Mutating an antibody Fv against TusD

The target is the sulfurtransferase complex subunit TusD from Thalassotalea: MKTIAVMITSSPLSNLTATSIALVEQLAARYDTEVIGVFFYQEGALNASASTAIPADEYQTIKQWQTLHQAHSIPLHLCITAAEKRGLSDDWQDSTNILPEFTVSGLGEFVSLYSAADQVIQL

The starting antibody Fv is: VH: EVQLVESGGGLVQPGGSLRLSCAASGFDIEIYDMNWVRQAPGKGLEWVSYIQLFDIGSYYADSVKGRFTISRDNAKNSLYLQMNSLRAEDTAVYYCARLPSGYFISLSDEVDHYWGQGTLVTVSS VL: DIVMTQSPLSLPVTPGEPASISCRSSQSLLNILGLNALDWYLQKPGQSPQLLIYLASNRASGVPDRFSGSGSGTDFTLKISRVEAEDVGVYYCMQSLDLITFGQGTRLEIK

Here is the predicted structure of the unmutated complex.
């Protein structure tokens, strides 16, 4: 069993997003690999936004991440500094604009994730 | 724009020590594997060392193990190579590089191949 | 360690003629995703290495289409369809599957 950590740096609106989600799903479904977490950094932080409205006739990136989390119990880690730079906060006006499937994470959580992984894949 | 700028090269006697620095801009070095690669005068490229993202591990070519130490300072966005017990065969241009690895595979829009301009280290009596 | 072997080591070429450089690895360079962890660089005189081809066959941004890469597993080829004067330099293959290893280099010269 090879453990894999995924780093997402691409926006939910990137042309490569469907390929990225399909790859994570394939890795999670393989008998010889386990996706132990996904880390959202840089423009990838926008995948955690509750405010993103993707037109219904386009690929539903946000719903696909939610489905992967629910189906495979994959932790979705949102970098706190990347989130704050892009207007995402878990204390926004006494609430949050971060989707509930995402966990706001600091450096220690990322070090633990990547130390446990046999391989890191950036998408 | 990604840039890597090496410094700290110079003339040193055999058995001496030298510390190379590499200032990175345009990306966070903490989340990438960072490398030193050297090239002796008139010779080919030789990988020296890399440090994995989040400093989770460091690896060295056999020719430098026990003598060289790779490190980074994330606050300064800088990579370092501490070189001790220098030998004449360590004479080379030393490049700082962000390169892919077997541990870190990038399929993002970024092509993971950036090199500095190099800094010359001369080990001579 | 994965050993990378290039041939030829010296390649004199007449301008306008094709050139081909071989690179062989001591083990397969296919990674967990089925991609070849093999890159090609050109180092022009007095310069840092420049990426030409990544993952065996993908041309880097700004690289002319006369450069192409092919091969898989252990055998790889870089081709230049028509050599130009600015192509002079040393060509390296690099594996990044297990640590990093370069081939010995192929010096391309205009004759």
């Amino acid at each position: 069993m090879k453990t894999i950590a995924v780093m997402i740096t691409s926006s939910p609106l990137s042309n490569l997003t469907a390929t990225s989600i399909a790859l994570v799903e394939q890795l999670a479904a393989r008998y010889d690999t386990e996706v132990i977490g996904v880390f959202f950094y840089q423009e990838g932080a926008l995948n955690a936004s509750a405010s993103t409205a993707i037109p219904a006739d386009e690929y539903q990136t946000i719903k696909q991440w939610q489905t992967l989390h629910q189906a495979h119990s994959i932790p979705l880690h949102l970098c706190i500094t990347a989130a704050e730079k892009r207007g995402l906060s878990d204390d926004w006006q006494d609430s949050t604009n971060i989707l509930p499937e995402f966990t706001v994470s600091g450096l220690g959580e990322f070090v633990s994730l990547y130390s446990a992984a046999d391989q890191v894949i950036q998408l | 724009e990604v840039q890597l700028v090496e410094s700290g090269g110079g003339l040193v006697q055999p058995g001496g020590s030298l510390r190379l620095s590499c200032a990175a801009s345009g990306f966070d070095i903490e989340i990438y594997d960072m490398n030193w690669v050297r090239q002796a005068p008139g010779k080919g490229l030789e990988w020296v060392s890399y440090i994995q993202l989040f400093d989770i591990g460091s690896y060295y070519a056999d020719s430098v193990k026990g003598r060289f130490t790779i490190s980074r300072d994330n606050a300064k966005n800088s990579l370092y190579l501490q070189m001790n017990s220098l030998r004449a065969e360590d004479t080379a241009v030393y490049y700082c590089a962000r390169l892919p690895s077997g541990y870190f595979i990038s399929l993002s829009d970024e092509v993971d191949h950036y090199w500095g301009q190099g800094t010359l280290v001369t080990v001579s009596s | 360690d994965i050993v990378m072997t290039q041939s030829p080591l010296s390649l004199p070429v007449t301008p306008g003629e094709p050139a081909s450089i071989s690179c062989r690895s001591s083990q397969s360079l296919l990674n967990i995703l089925g991609l070849n962890a093999l890159d090609w660089y050109l180092q022009k005189p007095g310069q840092s290495p420049q990426l030409l081809i990544y993952l065996a066959s993908n041309r880097a941004s700004g690289v002319p289409d006369r450069f192409s890469g092919s091969g898989s597993g252990t055998d790889f080829t870089l081709k230049i369809s028509r050599v130009e004067a600015e192509d002079v330099g040393v060509y390296y293959c690099m594996q990044s599957l297990d640590l990093i290893t370069f081939g010995q280099g192929t010096r391309l010269e205009i004759k």

The site centres on the target's final strand, Gln119 to Leu123. Nearby lie a helical patch of target Leu107, Phe110, Val111 and Tyr114, and a surface formed by target Met7, Tyr41 and Gln42. Heavy CDR3 pairs with the strand through backbone hydrogen bonds, heavy CDR2 covers the helical patch, heavy CDR1 reaches target Tyr41, and light CDR1 rests against target Gln119 and Ile121.

Antibody residues are labelled heavy or light and numbered sequentially along each chain. Every structure and binding outcome here comes from computation, not experiment. Each design is built on and compared with the working design, the best so far, and its mutations are dropped unless said to be kept.

Heavy Ser106→Thr leaves predicted affinity about the same. Serine packs against target Gln122 and hydrogen-bonds to it, whereas threonine only grazes it. New contacts elsewhere, including a hydrogen bond from heavy Glu30 to target Tyr41, may offset the loss.

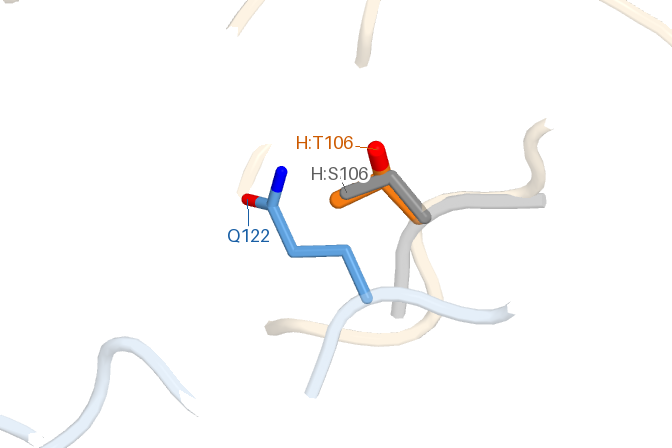
Heavy Ser106→Thr beside target Gln122, with the old side chain gray, the new one orange and the target blue. Throughout, dashed lines are the polar contacts of just the one model drawn; the description keeps to bonds found in a majority of the models.

With heavy Phe104→Gln, the calculation shows no clear preference. The ring's packing against target Val120 and Gln122 gives way to a hydrogen bond with Gln122, while heavy Ser106 loses its own bond to that residue. The exchange appears roughly even.

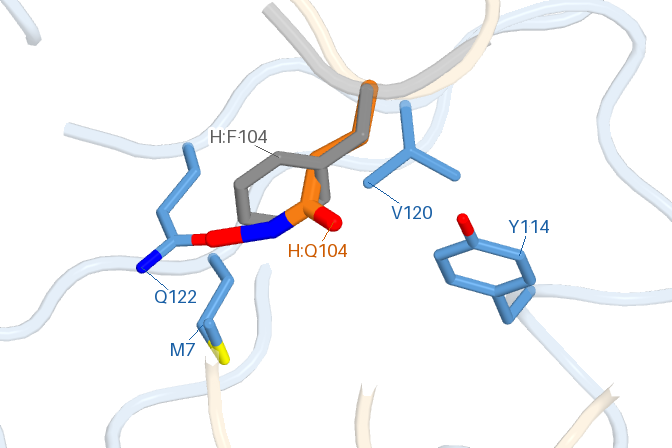
Heavy Phe104→Gln with target Met7, Tyr114, Val120 and Gln122.

Combining heavy Ser106→Ile, Leu107→Ile and Val111→Pro with light Ala37→Leu improves the modelled interface, and all four are kept. Heavy Ile106 lies against target Gln122 without serine's hydrogen bond. Heavy Ile107 retains the backbone bond to target Gln122 and the contact with Leu123, and adds Ile121. Neither of the other positions touches the target steadily, before or after. Fuller hydrophobic cover of the strand may explain the gain, but no single mutation can be credited.

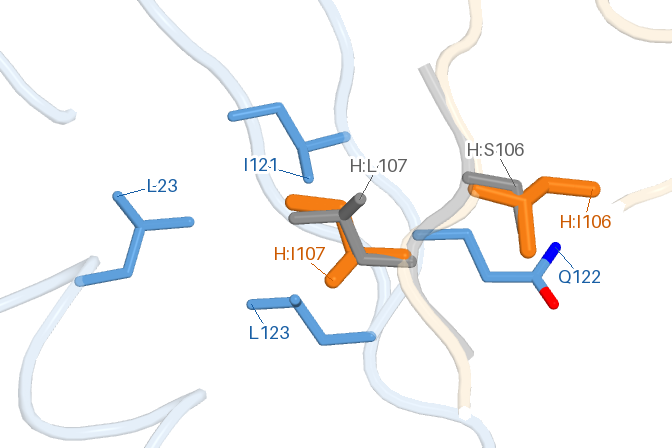
Heavy Leu107→Ile and Ser106→Ile with target Leu23, Ile121, Gln122 and Leu123.

Heavy Phe104→Asn increases predicted affinity and joins the working design. Phenylalanine packs against target Met7, Val120 and Gln122, while asparagine merely brushes the strand, so the contacts do not explain the gain. Since glutamine makes little difference in the earlier background, a shorter side chain may matter more than polarity alone.

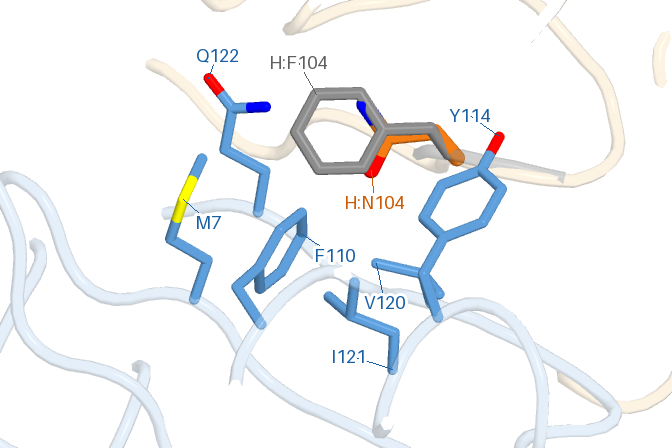
Heavy Phe104→Asn with target Met7, Tyr114 and Val120 to Gln122.

Heavy Ile107→Thr is strongly disfavored by the calculation. Isoleucine sits against target Ile121 and Leu123, but with threonine the antibody cannot be placed reliably. Both side chains are beta-branched, which suggests that this spot needs nonpolar bulk that threonine lacks.

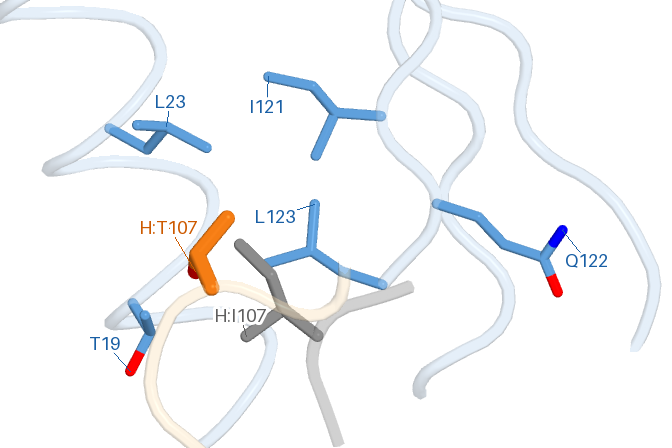
Heavy Ile107→Thr, overlaid on the earlier pose, with target Ile121, Gln122 and Leu123.

After heavy Glu30→Tyr, the modelled interface deteriorates sharply. The hydrogen bond to target Tyr41 disappears, the antibody shifts, and the new ring makes only a glancing contact with target Gln26. A bulky, neutral ring apparently cannot stand in for the carboxylate.

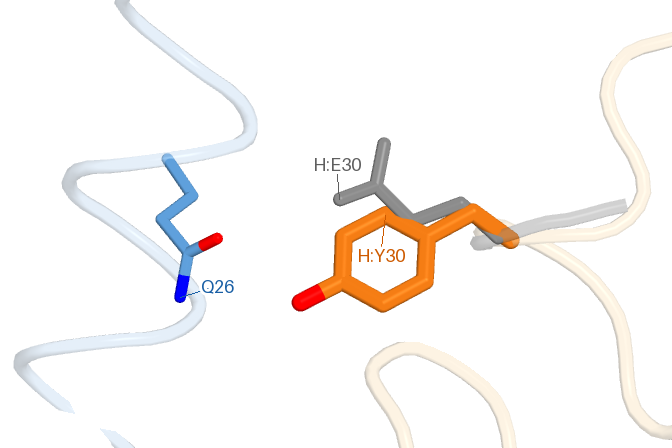
Heavy Glu30→Tyr near target Gln26, with the old binder overlaid on the new pose.

Heavy Phe54→Glu is expected to hurt greatly. Phenylalanine nestles among target Met7, Tyr41, Leu107 and Phe110, and the glutamate design yields no trustworthy binding geometry. Burying a charge among these largely nonpolar side chains would probably cost hydration with little in return.

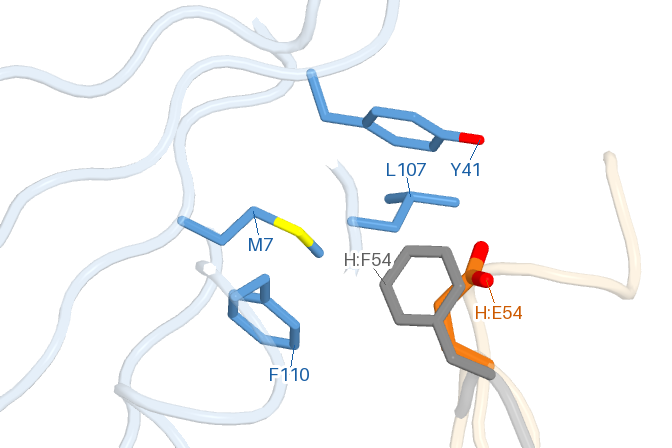
Heavy Phe54→Glu, overlaid on the earlier pose, with target Met7, Tyr41, Leu107 and Phe110.

With light Ile32→Val, predicted affinity decreases steeply. Isoleucine contacts target Lys2, Ile4 and Gln119, whereas the valine design has an uncertain placement. Valine, one carbon smaller, may not reach these residues, though that hardly accounts for so large an effect.

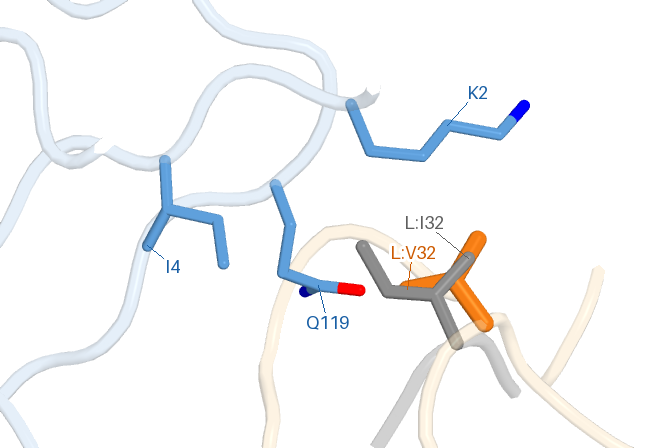
Light Ile32→Val, overlaid on the earlier pose, with target Lys2, Ile4 and Gln119.

Heavy Tyr103→Lys is strongly favored by the calculation and is carried forward. Lysine preserves the hydrogen bonds to the backbone of target Tyr114 and Ala117, and its main chain still bonds to target Gln119 and Val120. Packing against target Ala117 and Asp118 is lost, while light Leu33 gains contact with target Gln119. A flexible, positively charged side chain plausibly suits the carbonyls at the end of the target helix, with acidic Asp118 nearby, although no salt bridge appears.

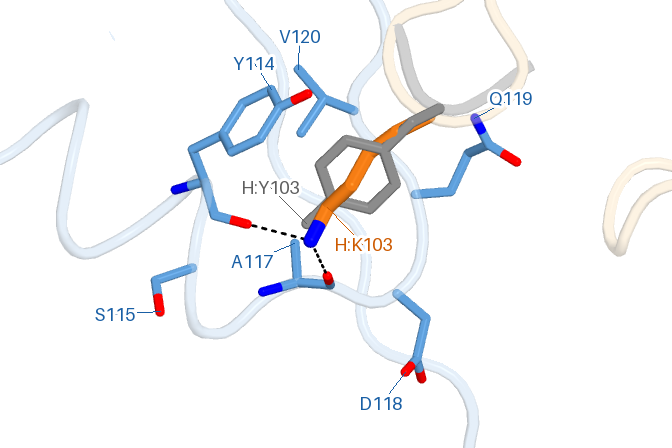
Heavy Tyr103→Lys with target Tyr114, Ser115 and Ala117 to Val120.

Together, heavy Phe54→Trp, Lys103→Leu, Ile107→Pro and Ser108→Asn greatly decrease predicted affinity. The antibody docks differently. Heavy Trp54 leaves the hydrophobic patch for target Leu23 and Gln26, heavy Leu103 pairs with target Gln122 instead of Val120, heavy Pro107 lands on target Val120, and heavy Asn108 bonds to the backbone of target Ser115. Proline has no backbone NH and may disrupt the original strand pairing, but its effect is not isolated.

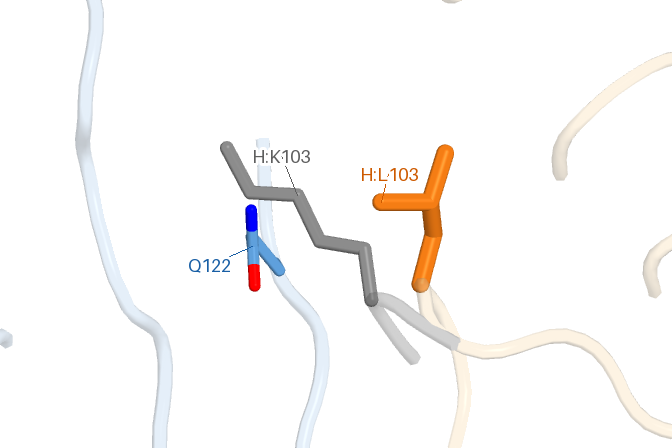
Heavy Lys103→Leu near target Gln122, with the old binder overlaid on the new pose.

A design with heavy Ile56→Leu, Lys103→Tyr, Asn104→Phe and Ile107→Leu is heavily disfavored by the calculation. Heavy Leu56 keeps target Val111 and Tyr114 but loses Phe110, and heavy Leu107 matches isoleucine's contacts. The two restored rings add packing along the strand, yet they undo mutations that were each favored alone, which probably explains much of the decline. More contacts need not mean a better interface.

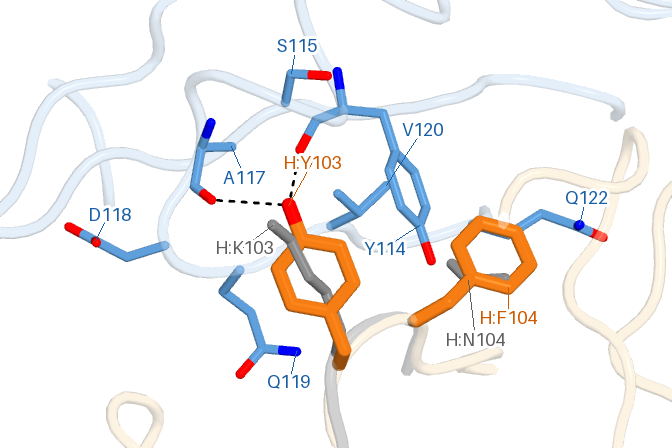
Heavy Lys103→Tyr and Asn104→Phe with target Tyr114, Ala117 to Val120, and Gln122.

Heavy His113→Ile is expected to make little difference. Neither side chain has a lasting contact with the target, and a new hydrogen bond from heavy Asn104 to target Gln122 brings no evident benefit.

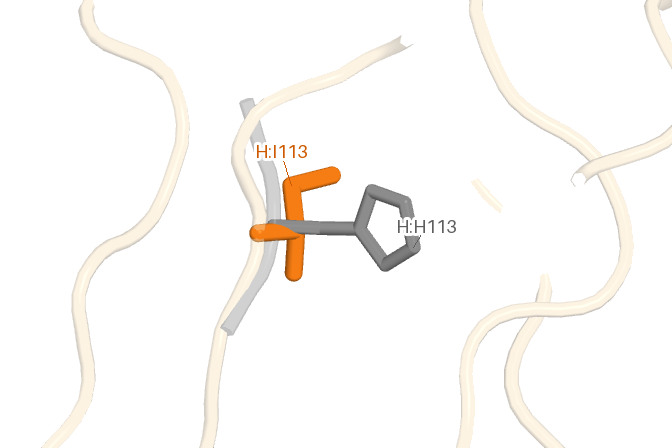
Heavy His113→Ile, with no target residue near enough to draw.

When heavy Lys103→Phe and Asn104→Ile accompany light Asn31→His and Ile100→Pro, the modelled interface deteriorates severely. Heavy Phe103 lacks lysine's bonds to the helix end and pairs with target Gln122 instead of Val120. Heavy Ile104 now presses on target Gln119, light His31 bonds to target Gln122, and light Pro100 stays out of contact. The strand pairing seems to slip out of register, perhaps because phenylalanine cannot anchor it, though any of the four may contribute.

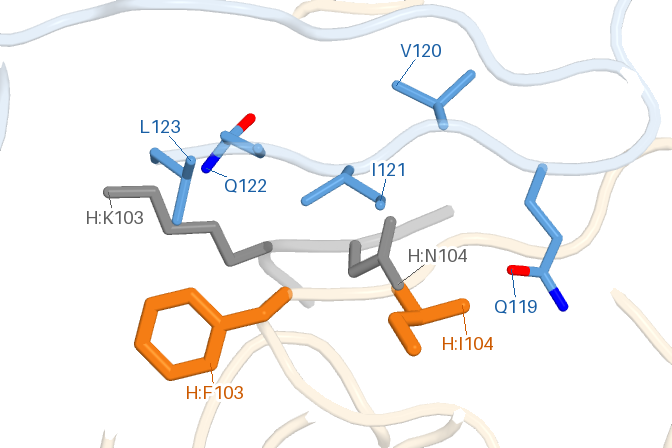
Heavy Lys103→Phe and Asn104→Ile along target Gln119 to Leu123, with the old binder overlaid on the new pose.

Heavy Asp28→Glu, Leu53→Phe and Ile105→Val, with light Asn31→Leu, are expected to hurt badly. Heavy Glu28 bonds to target Tyr41 as well as Gln42, while heavy Glu30 and Phe54 lose their hold on that tyrosine. Heavy Phe53 trades target Phe110 for Val120. Heavy Val105 keeps the backbone pairing, and light Leu31 still only skims target Gln119. Rearrangement around the target's aromatic residues may be costly, but the contacts single out no cause.

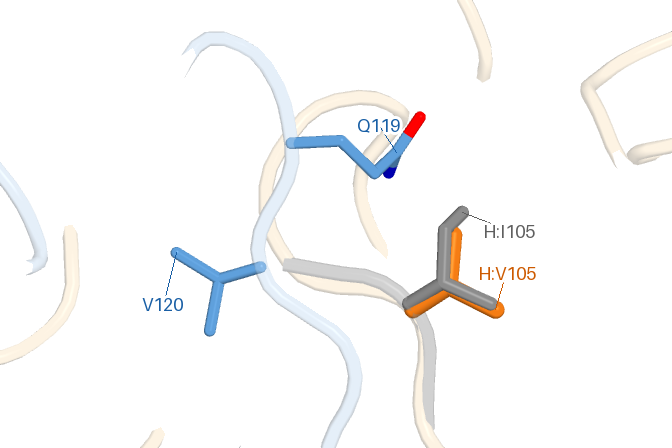
Heavy Ile105→Val with target Gln119 and Val120.

With heavy Asp28→Asn, Tyr32→Phe, Lys103→Arg and Asn104→Tyr, predicted affinity decreases sharply. Heavy Asn28 loses the bond to target Gln42, and heavy Phe32 loses a faint contact with target Gln122. Heavy Arg103 keeps lysine's charge and hydrogen bonds but not its packing against target Val120, which heavy Tyr104 now covers while bonding to target Gln122. Renewed bulk at heavy 104 or the weakened CDR1 contacts could be responsible, so arginine cannot be judged alone.

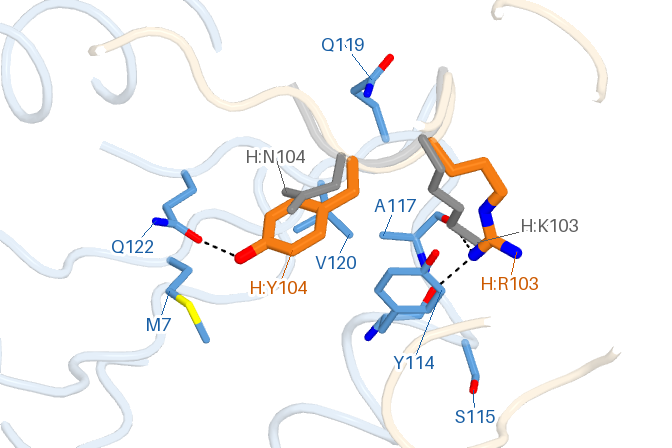
Heavy Lys103→Arg and Asn104→Tyr with target Tyr114, Ala117, Val120 and Gln122.

Heavy Ile31→Tyr is disfavored by the calculation. Tyrosine still touches target Tyr41 and Gln42 but gives up Met7 and the backbone-mediated bond to Gln122. Heavy Asp28, Glu30 and Gln52 also lose hydrogen bonds, despite gains at heavy Asn104. The ring may be too large for the loop to sit as before.

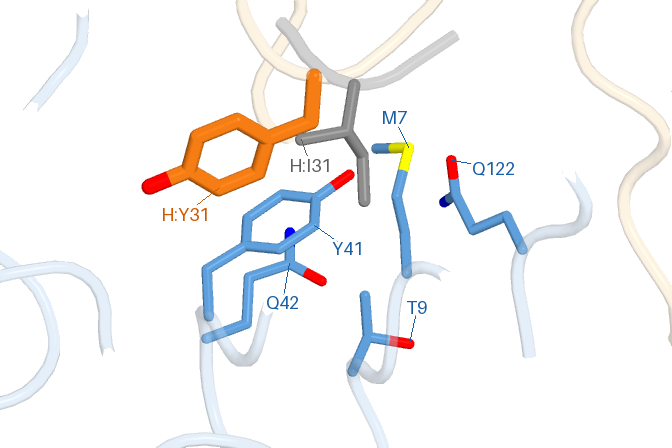
Heavy Ile31→Tyr with target Met7, Thr9, Tyr41, Gln42 and Gln122.

The best design overall carries heavy Tyr103→Lys, Phe104→Asn, Ser106→Ile, Leu107→Ile and Val111→Pro, plus light Ala37→Leu. Its interface is modelled with confidence, and its predicted binding is far better than at the start: VH: EVQLVESGGGLVQPGGSLRLSCAASGFDIEIYDMNWVRQAPGKGLEWVSYIQLFDIGSYYADSVKGRFTISRDNAKNSLYLQMNSLRAEDTAVYYCARLPSGKNIIISDEPDHYWGQGTLVTVSS VL: DIVMTQSPLSLPVTPGEPASISCRSSQSLLNILGLNLLDWYLQKPGQSPQLLIYLASNRASGVPDRFSGSGSGTDFTLKISRVEAEDVGVYYCMQSLDLITFGQGTRLEIK

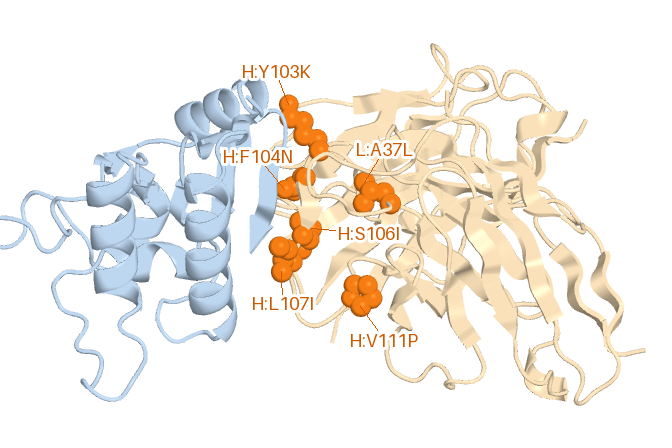
The final complex, with the target pale blue, the antibody pale orange and the mutated side chains as orange spheres.

The predictions favor a binder whose heavy residues 103, 105 and 107 pair backbone to backbone with target Val120 and Gln122. Along that loop, they prefer lysine at heavy 103 to reach the backbone of target Tyr114 and Ala117, compact asparagine over phenylalanine at heavy 104, and a nonpolar residue such as isoleucine at heavy 107 against target Ile121 and Leu123.

Around the strand, they favor keeping heavy Phe54 in the hydrophobic patch, heavy Glu30 bonded to target Tyr41, heavy Ile31 against target Met7, and light Ile32 beside target Lys2 and Gln119. They argue against polar or charged replacements at heavy 54 and 107, large rings at heavy 30 and 31, a shorter side chain at light 32, and combinations that move the strand pairing out of register.